Q: The target is a transcriptional repressor from Phycisphaerales, possibly a single domain of it.

Target sequence: MRIDYHNHMAQRSRYTDEILRVVSDAGRPVSVDEIRDALRESGVGTATVYRVVNNCVEGGKLKKVELPNAAARFEPADLPHHHHFECDSCRKVYDVPGCAQGVADLAPEGFEVSQHEILLKGTCPECQEASV

Starting binder: RIEIQIRLDVPGNILVLNVRFDPKTRELEAAPWFPASPDGDPSVVYPPRPEVRFEGNRLYLENDRAELIFDLSPDGFGIYYRPL

Structure prediction before any mutation:
């Protein structure tokens, strides 16, 4: 009985494409909750979104942005290397322009750096205006 | 306040540098690089760390090889690199 198996795989593939489109269209790293909310008409659940994004990270289609003490965010893996700012008030994550490829030169002498991440945290302009 | 975390993946370890800056008091704190992995010895100090200074709306991280600039101004916000 192979018909149900094919239908099941097509549904998984459909969620994958929709989730990738939401992430690509966001223009910034987005959380699982933000992806689910963008796809609320499809009825996709949080657990399904979580599994699909992790599979996409392992498959090289998405990059996982790890945050201290916060849920991870996801963005397309094919973007040029860039850095992130997390707002302490609204918890949105933004891309930081500029190139810091040379940050490895700030490492202690003798270390070979294979990857680097820079994370800024503070209060974004919108949240600064809202507080007073 | 503004916090900056730089994380470098090196063979067998992760090195972390943390910088904190309070724009109201203009207090600036920076710690040396330290190993963040479970196998890292927290008592090991990795000098020299970059010198850290704040001038105008720019935070500078500099050693004898490079200068990294965090421009915090609304019109020029970004991260810039200058080799030395």
């Amino acid at each position: 009985m192979r018909i149900d198996y094919h239908n099941h795989m097509a549904q998984r593939s459909r969620y994958t494409d929709e989730i990738l489109r939401v992430v690509s269209d966001a223009g910034r790293p987005v959380s699982v909750d933000e992806i689910r909310d963008a796809l609320r008409e499809s009825g996709v659940g949080t657990a399904t979104v979580y599994r699909v994004v992790n599979n996409c990270v392992e498959g090289g289609k998405l990059k996982k942005v790890e945050l201290p003490n916060a849920a991870a965010r996801f963005e397309p893996a094919d973007l040029p290397h860039h850095h992130h700012f997390e707002c302490d008030s609204c918890r949105k994550v933004y891309d930081v322009p500029g190139c810091a490829q040379g940050v490895a030169d700030l490492a202690p002498e003798g270390f070979e750096v294979s990857q680097h991440e820079i994370l800024l945290k503070g209060t974004c302009p919108e949240c600064q205006e809202a507080s007073v | 306040r503004i916090e900056i975390q730089i994380r470098l993946d090196v063979p067998g370890n992760i090195l972390v540098l943390n910088v904190r800056f309070d724009p109201k008091t203009r207090e600036l704190e920076a710690a040396p690089w330290f190993p963040a992995s479970p196998d890292g010895d927290p008592s090991v100090v990795y000098p020299p760390r970059p010198e850290v200074r704040f001038e105008g709306n720019r935070l500078y991280l500099e050693n004898d090889r490079a200068e990294l600039i965090f421009d915090l101004s609304p019109d020029g916000f970004g991260i810039y690199y200058r080799p030395l």

A: All structures and outcomes here are computed, with binding judged from predicted interfaces rather than measured.

Q: With the starting binder as the reference, what does Leu8Ile/Leu68Ile/Tyr80Leu do?

A: It brings a large predicted loss, with no reliable binding pose. In the reference, Leu8 packs against the target's Ala107, Val113 and His116, and Leu68 against its Ala100, Val103 and Leu106, while Tyr80 only grazes its Cys99. Isoleucine branches closer to the backbone than leucine and may fit poorly, but no substitution is isolated.

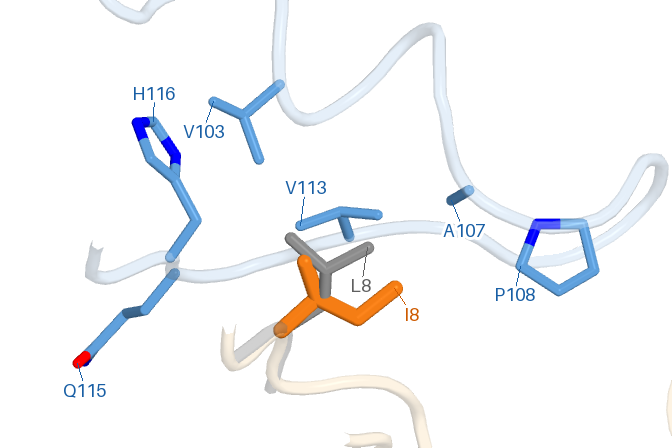
Leu8Ile near the target's Ala107, Val113 and His116, with the old side chain gray, the new one orange and target residues blue. Dashes in these pictures mark polar contacts in a single prediction; some don't hold up in repeat predictions, and the text doesn't count them.

Q: What about Pro11Lys/Asn63Arg/Phe70Tyr?

A: The modelled interface deteriorates sharply, and the binder's placement becomes uncertain. Originally, loop residue Asn63 hydrogen-bonds to the backbone of the target's Asp105, Pro11 rests on its Glu112, and Phe70 lies against its Ile118 and Leu120. A hydroxyl on that greasy patch could be costly, as could the longer arginine.

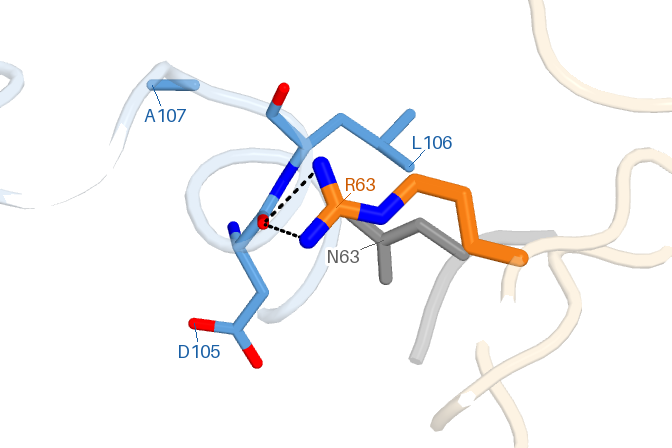
Asn63Arg beside the target's Asp105, Leu106 and Ala107.

Q: How does Trp33Ile/Ala66Asn fare?

A: It is computed to be unfavorable. The binder's Trp33 covers the target's Leu106, Ala107 and Pro108 and hydrogen-bonds to the Leu106 backbone, whereas isoleucine makes no lasting contact. Asn66 adds a hydrogen bond to the target's Asp105, apparently too little to replace the broad ring.

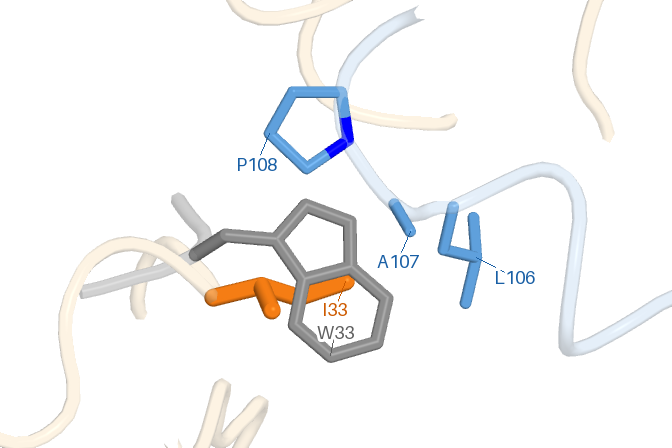
Trp33Ile with the target's Leu106, Ala107 and Pro108.

Q: And Asp9Glu/Pro50Glu?

A: This mutant is predicted to be neutral, so the reference stays. Glu9 keeps the aspartate's hydrogen bonds to the target's Ser114 and Gln115, probably because they use the binder's backbone. Loop position 50 only brushes the target's Leu106 either way.

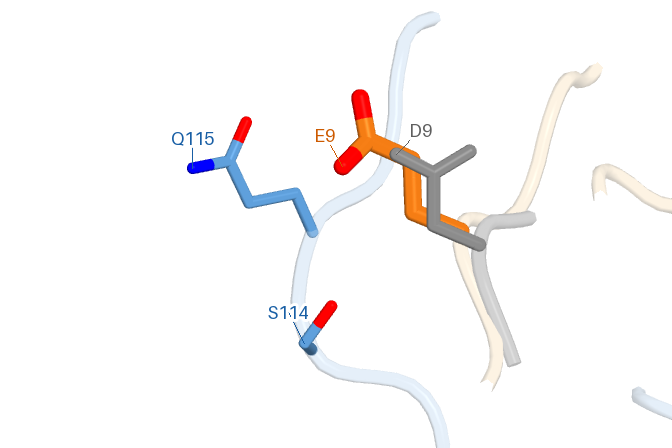
Asp9Glu next to the target's Ser114 and Gln115.

Q: What happens with Glu3Ala/Pro11Gly/Leu68Ile?

A: The prediction is essentially unchanged, and nothing is carried forward. Ala3 retains the backbone pairing with the target's Lys121, while Gly11 hardly reaches its Glu112. Ile68 still packs on the target's Val103 and Leu106, trading Ala100 for Gly102. Its tolerance here casts suspicion on the first mutant's other substitutions.

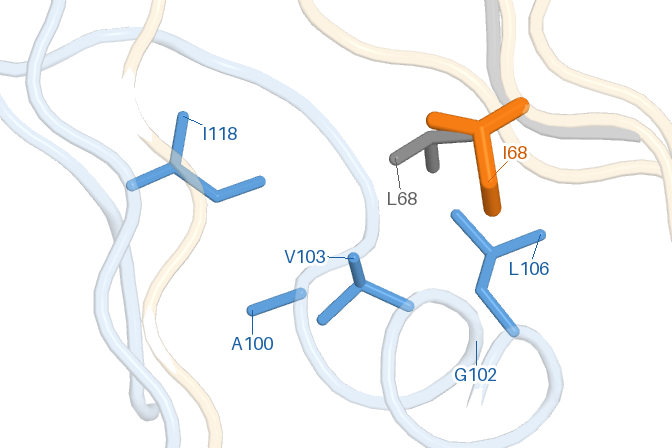
Leu68Ile among the target's Ala100, Gly102, Val103 and Leu106.

Q: What is the outcome for Glu3Tyr/Arg7Ala/Leu8Pro?

A: It is predicted to be strongly deleterious, leaving no dependable pose. All three sit in the binder's first strand, where Glu3 and Arg7 pair through the backbone with the target's Lys121 and Glu117. Proline lacks an amide hydrogen and distorts strands, so it plausibly disrupts this pairing as well as Leu8's packing.

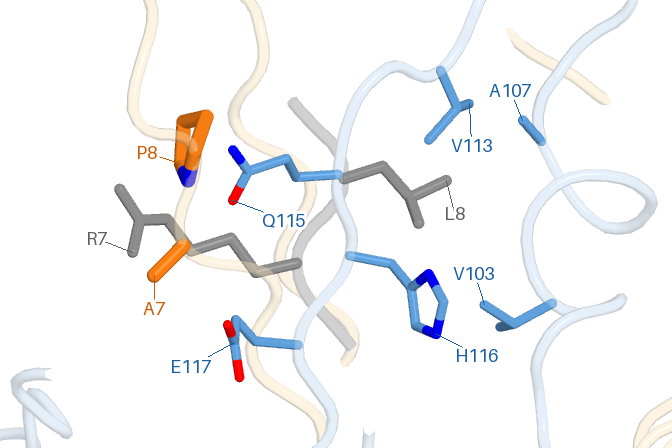
Leu8Pro and Arg7Ala laid onto the reference pose, near the target's Val113, His116 and Glu117.

Q: How about Glu3Gln/Leu8Glu?

A: The predicted loss is large, and the model cannot place the binder with confidence. Glutamine should preserve the backbone bond at position 3. The likelier cause is a charge where Leu8 meets the target's nonpolar Ala107 and Val113.

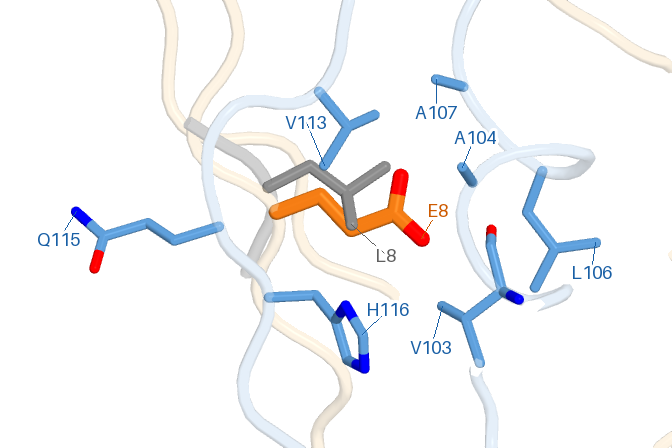
Leu8Glu with the target's Val103, Ala107, Val113 and His116.

Q: What does Pro11Gln/Gly78Asp/Tyr81Leu give?

A: The modelled interface deteriorates. Leu81 still packs on the target's Gly102 but cannot make the tyrosine's hydrogen bond to its Asp105. Gln11 and Asp78 make only glancing contact, and the binder's Ile6 and Leu68 come away from the target's Val103. Looser packing along that helix may explain the result.

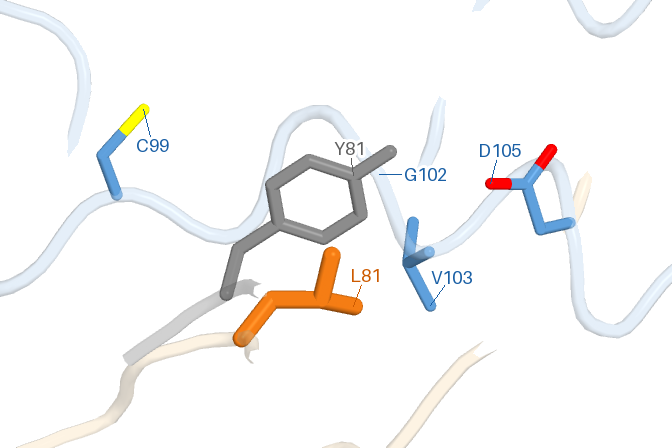
Tyr81Leu beside the target's Gly102 and Asp105.

Q: And Leu8Ile/Val10Ile/Leu68Phe?

A: This is computed to be highly unfavorable, with no trustworthy pose. In the reference, Val10 fits against the target's Phe111 and Val113, close to Leu8. Extra bulk at 10 or 68 could crowd the interface, but every mutant so far that replaces Leu8 loses its pose, suggesting that leucine's shape matters.

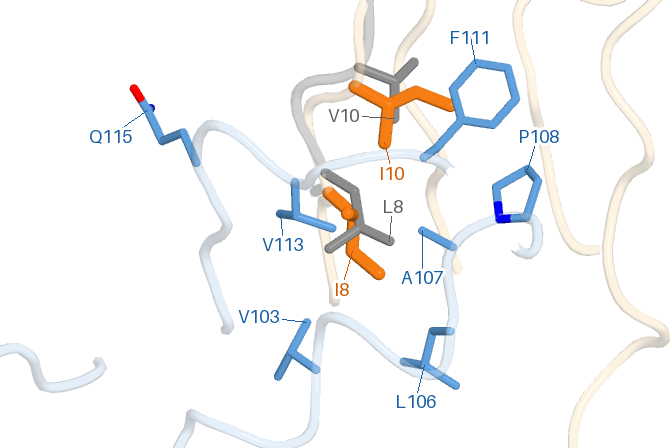
Leu8Ile and Val10Ile near the target's Ala107, Phe111 and Val113.

Q: What comes of Leu15Met/Leu68Arg?

A: A large predicted loss follows, and the binding pose is unresolved. Leu15, in the binder's second strand, normally packs on the target's Pro108 and Phe111. Methionine stays hydrophobic, so the stronger suspect is arginine's long, charged side chain facing the target's Val103 and Leu106.

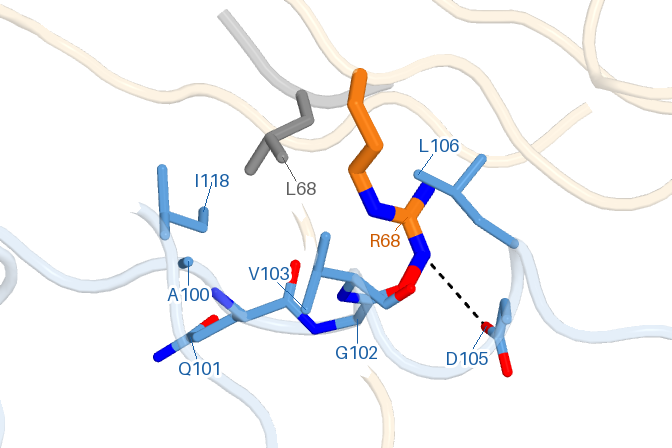
Leu68Arg with the target's Ala100, Val103 and Leu106.

Q: How does Ile4Leu/Ala66Lys compare?

A: It is predicted to be deleterious. Both positions previously only skim the surface; now Leu4 packs on the target's Leu120 and Lys66 on its Asp105. The binder's Leu68 loses the target's Ala100, but the contacts do not clearly explain the outcome.

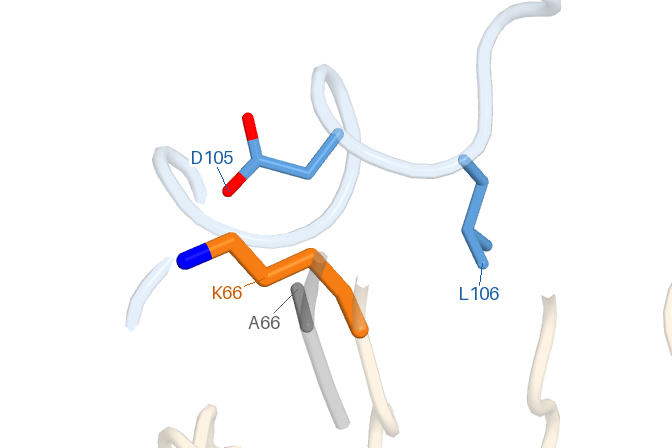
Ala66Lys next to the target's Asp105 and Leu106.

Q: What about Leu15Ile/Arg65Lys?

A: The modelled interface deteriorates markedly. Ile15 keeps the target's Pro108 but exchanges its Phe111 for Ala107. Lys65 lies against the target's Asp105 without the arginine's hydrogen bond to the Ala107 backbone. Positive charge alone may not replace arginine's reach and hydrogen-bonding geometry, though the isoleucine could be responsible too.

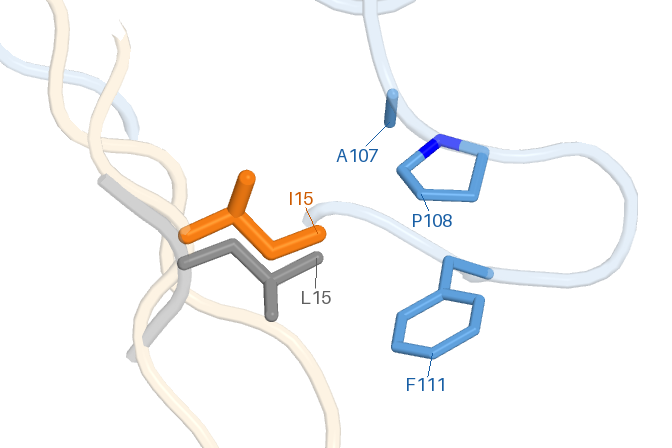
Leu15Ile with the target's Ala107, Pro108 and Phe111.

Q: And Asn63Lys/Leu68Tyr?

A: The result is a predicted loss. Lys63 preserves the bond to the backbone of the target's Asp105, and Tyr68 adds one to that of its Gly102. However, the binder's Tyr81 loses both those target residues, and its Ile6 leaves the target's Val103. The larger ring may displace its neighbors.

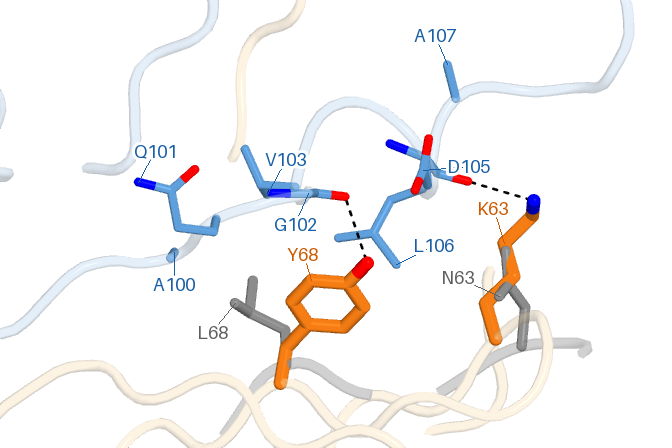
Leu68Tyr and Asn63Lys along the target's Gly102, Val103, Asp105 and Leu106.

Q: What does Gln5Thr/Gly78Arg do?

A: The modelled interface improves, and this mutant becomes the reference. Thr5 keeps the backbone pairing with the target's Leu119. Arg78 packs on the target's Pro97, which glycine scarcely reaches, and the binder's Pro50 settles against the target's Leu106. Threonine suits strands better than glutamine, and arginine better than glycine, so either could help.

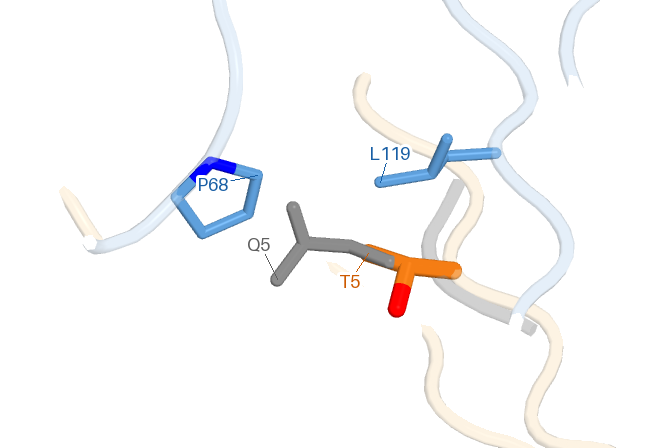
Gln5Thr near the target's Pro68 and Leu119.

Q: How does Arg1Gly/Pro32Gln/Ala66Thr fare?

A: It gives a predicted gain and is carried forward as the reference. Thr66 packs on the target's Asp105 and Leu106, which alanine only grazes. Position 1 remains marginal and position 32 has no stable contact. Elsewhere, the binder's Leu8 shifts from the target's His116 to Leu106, and Val44 reaches the target's Phe111 as Leu15 leaves it. Compact threonine plausibly fills a gap, though its effect is not isolated.

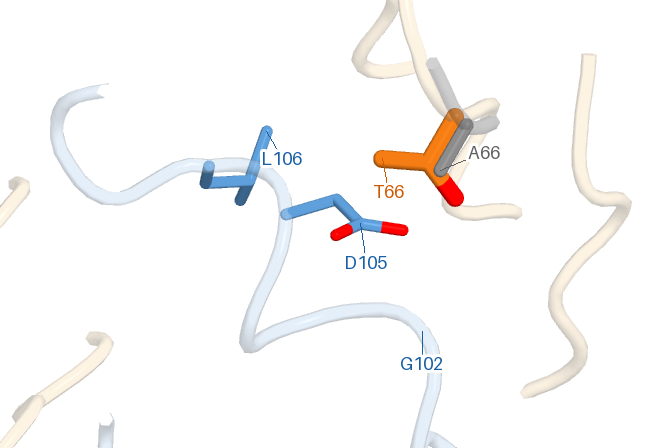
Ala66Thr beside the target's Gly102, Asp105 and Leu106.

Q: What happens with Glu3Gln/Arg7Leu/Tyr81Met?

A: It is computed to be strongly unfavorable. Gln3 and Leu7 keep their backbone pairing, but leucine removes a positive charge beside the target's Glu117. Tyr81 in this reference spans the target's Cys99 through Gly102; methionine packs only on Ala100 and Gly102, despite adding a backbone bond to Cys99. Reduced coverage or the lost charge could contribute.

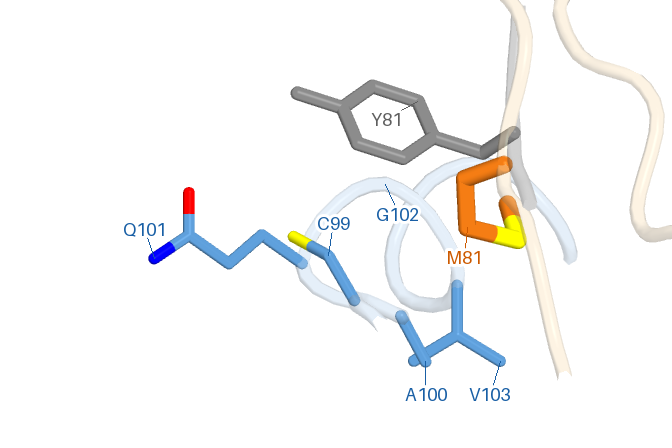
Tyr81Met with the target's Cys99, Ala100, Gln101 and Gly102.

Q: And Val44Gln/Thr66Tyr?

A: A large loss is predicted. Polar Gln44 gives up the valine's packing on the target's Phe111. Tyr66 still touches the target's Asp105 and Leu106, but the binder's neighboring Arg65 loses its hold on that aspartate, perhaps crowded out by the ring.

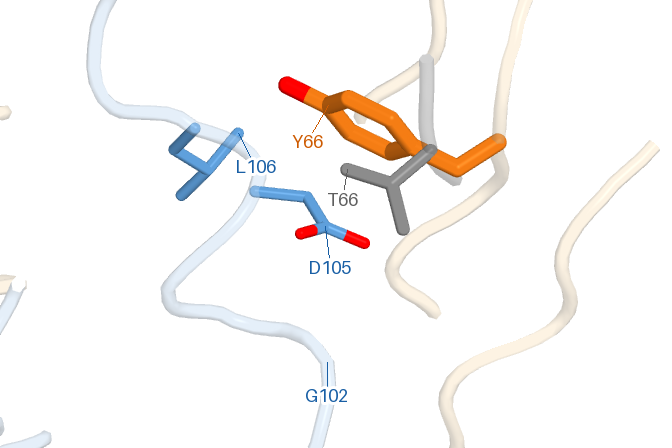
Thr66Tyr next to the target's Gly102, Asp105 and Leu106.

Q: What about Arg65Trp/Phe77Leu?

A: This mutant is predicted to be deleterious. Leu77 meets the same target residues as phenylalanine: Phe85, Val96 and Leu120. Trp65 keeps the target's Asp105 but loses the bond to its Ala107 backbone and the contact with its acidic Glu109. As with lysine, the missing Ala107 bond is a plausible cause.

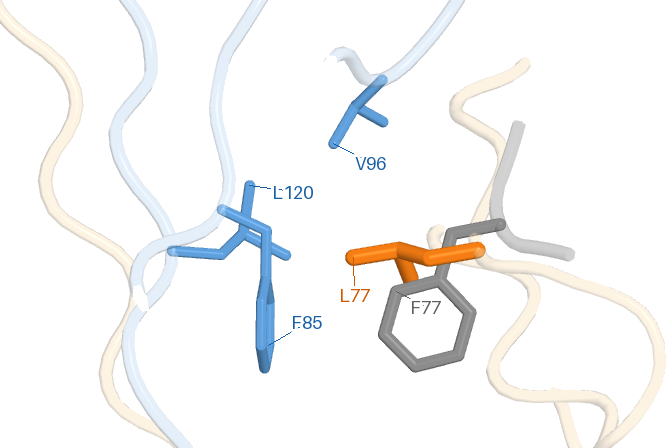
Phe77Leu among the target's Phe85, Val96 and Leu120.

Q: Which design is best overall?

A: The one carrying Arg1Gly/Gln5Thr/Pro32Gln/Ala66Thr/Gly78Arg, whose confidently modelled interface is a large predicted gain over the start.

Final binder: GIEITIRLDVPGNILVLNVRFDPKTRELEAAQWFPASPDGDPSVVYPPRPEVRFEGNRLYLENDRTELIFDLSPDGFRIYYRPL

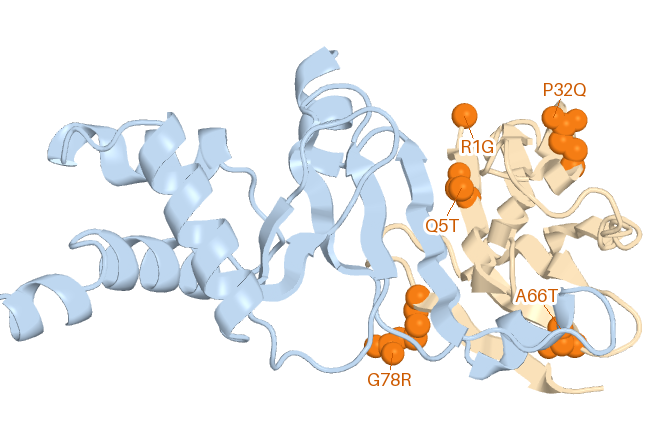
The final complex, with the target pale blue, the binder pale orange and side chains that differ from the start as orange spheres.

Q: What does this target want from a binder?

A: The predictions favor an unbroken binder strand, positions 3 to 9, paired with the target's Ser114 to Lys121. Alanine at 3 and glutamate at 9 appear tolerated, since those bonds use the backbone. The binder's Ile79 adds backbone pairing with the target's Pro97 and Cys99.

Between these strands, they favor hydrophobic binder residues of the right shape: Leu8 above all, Ile6 and leucine or isoleucine at 68 against the target's Val103, Val10 and Val44 on its Phe111, Leu15 on its Pro108, and Phe70 and Phe77 around its Leu120.

Around the target's helix, they favor the broad rings of the binder's Trp33 and Tyr81, hydrogen bonds from Asn63 and Arg65 to the target's backbone, and compact Thr66. The binder's Thr5 and Arg78 are favored as a pair.

They argue against proline in the pairing strand, replacing Leu8 or Arg65, charge on the nonpolar patch, and bulky rings at 66 or 68. Because substitutions come in groups, each of these individual preferences remains an inference.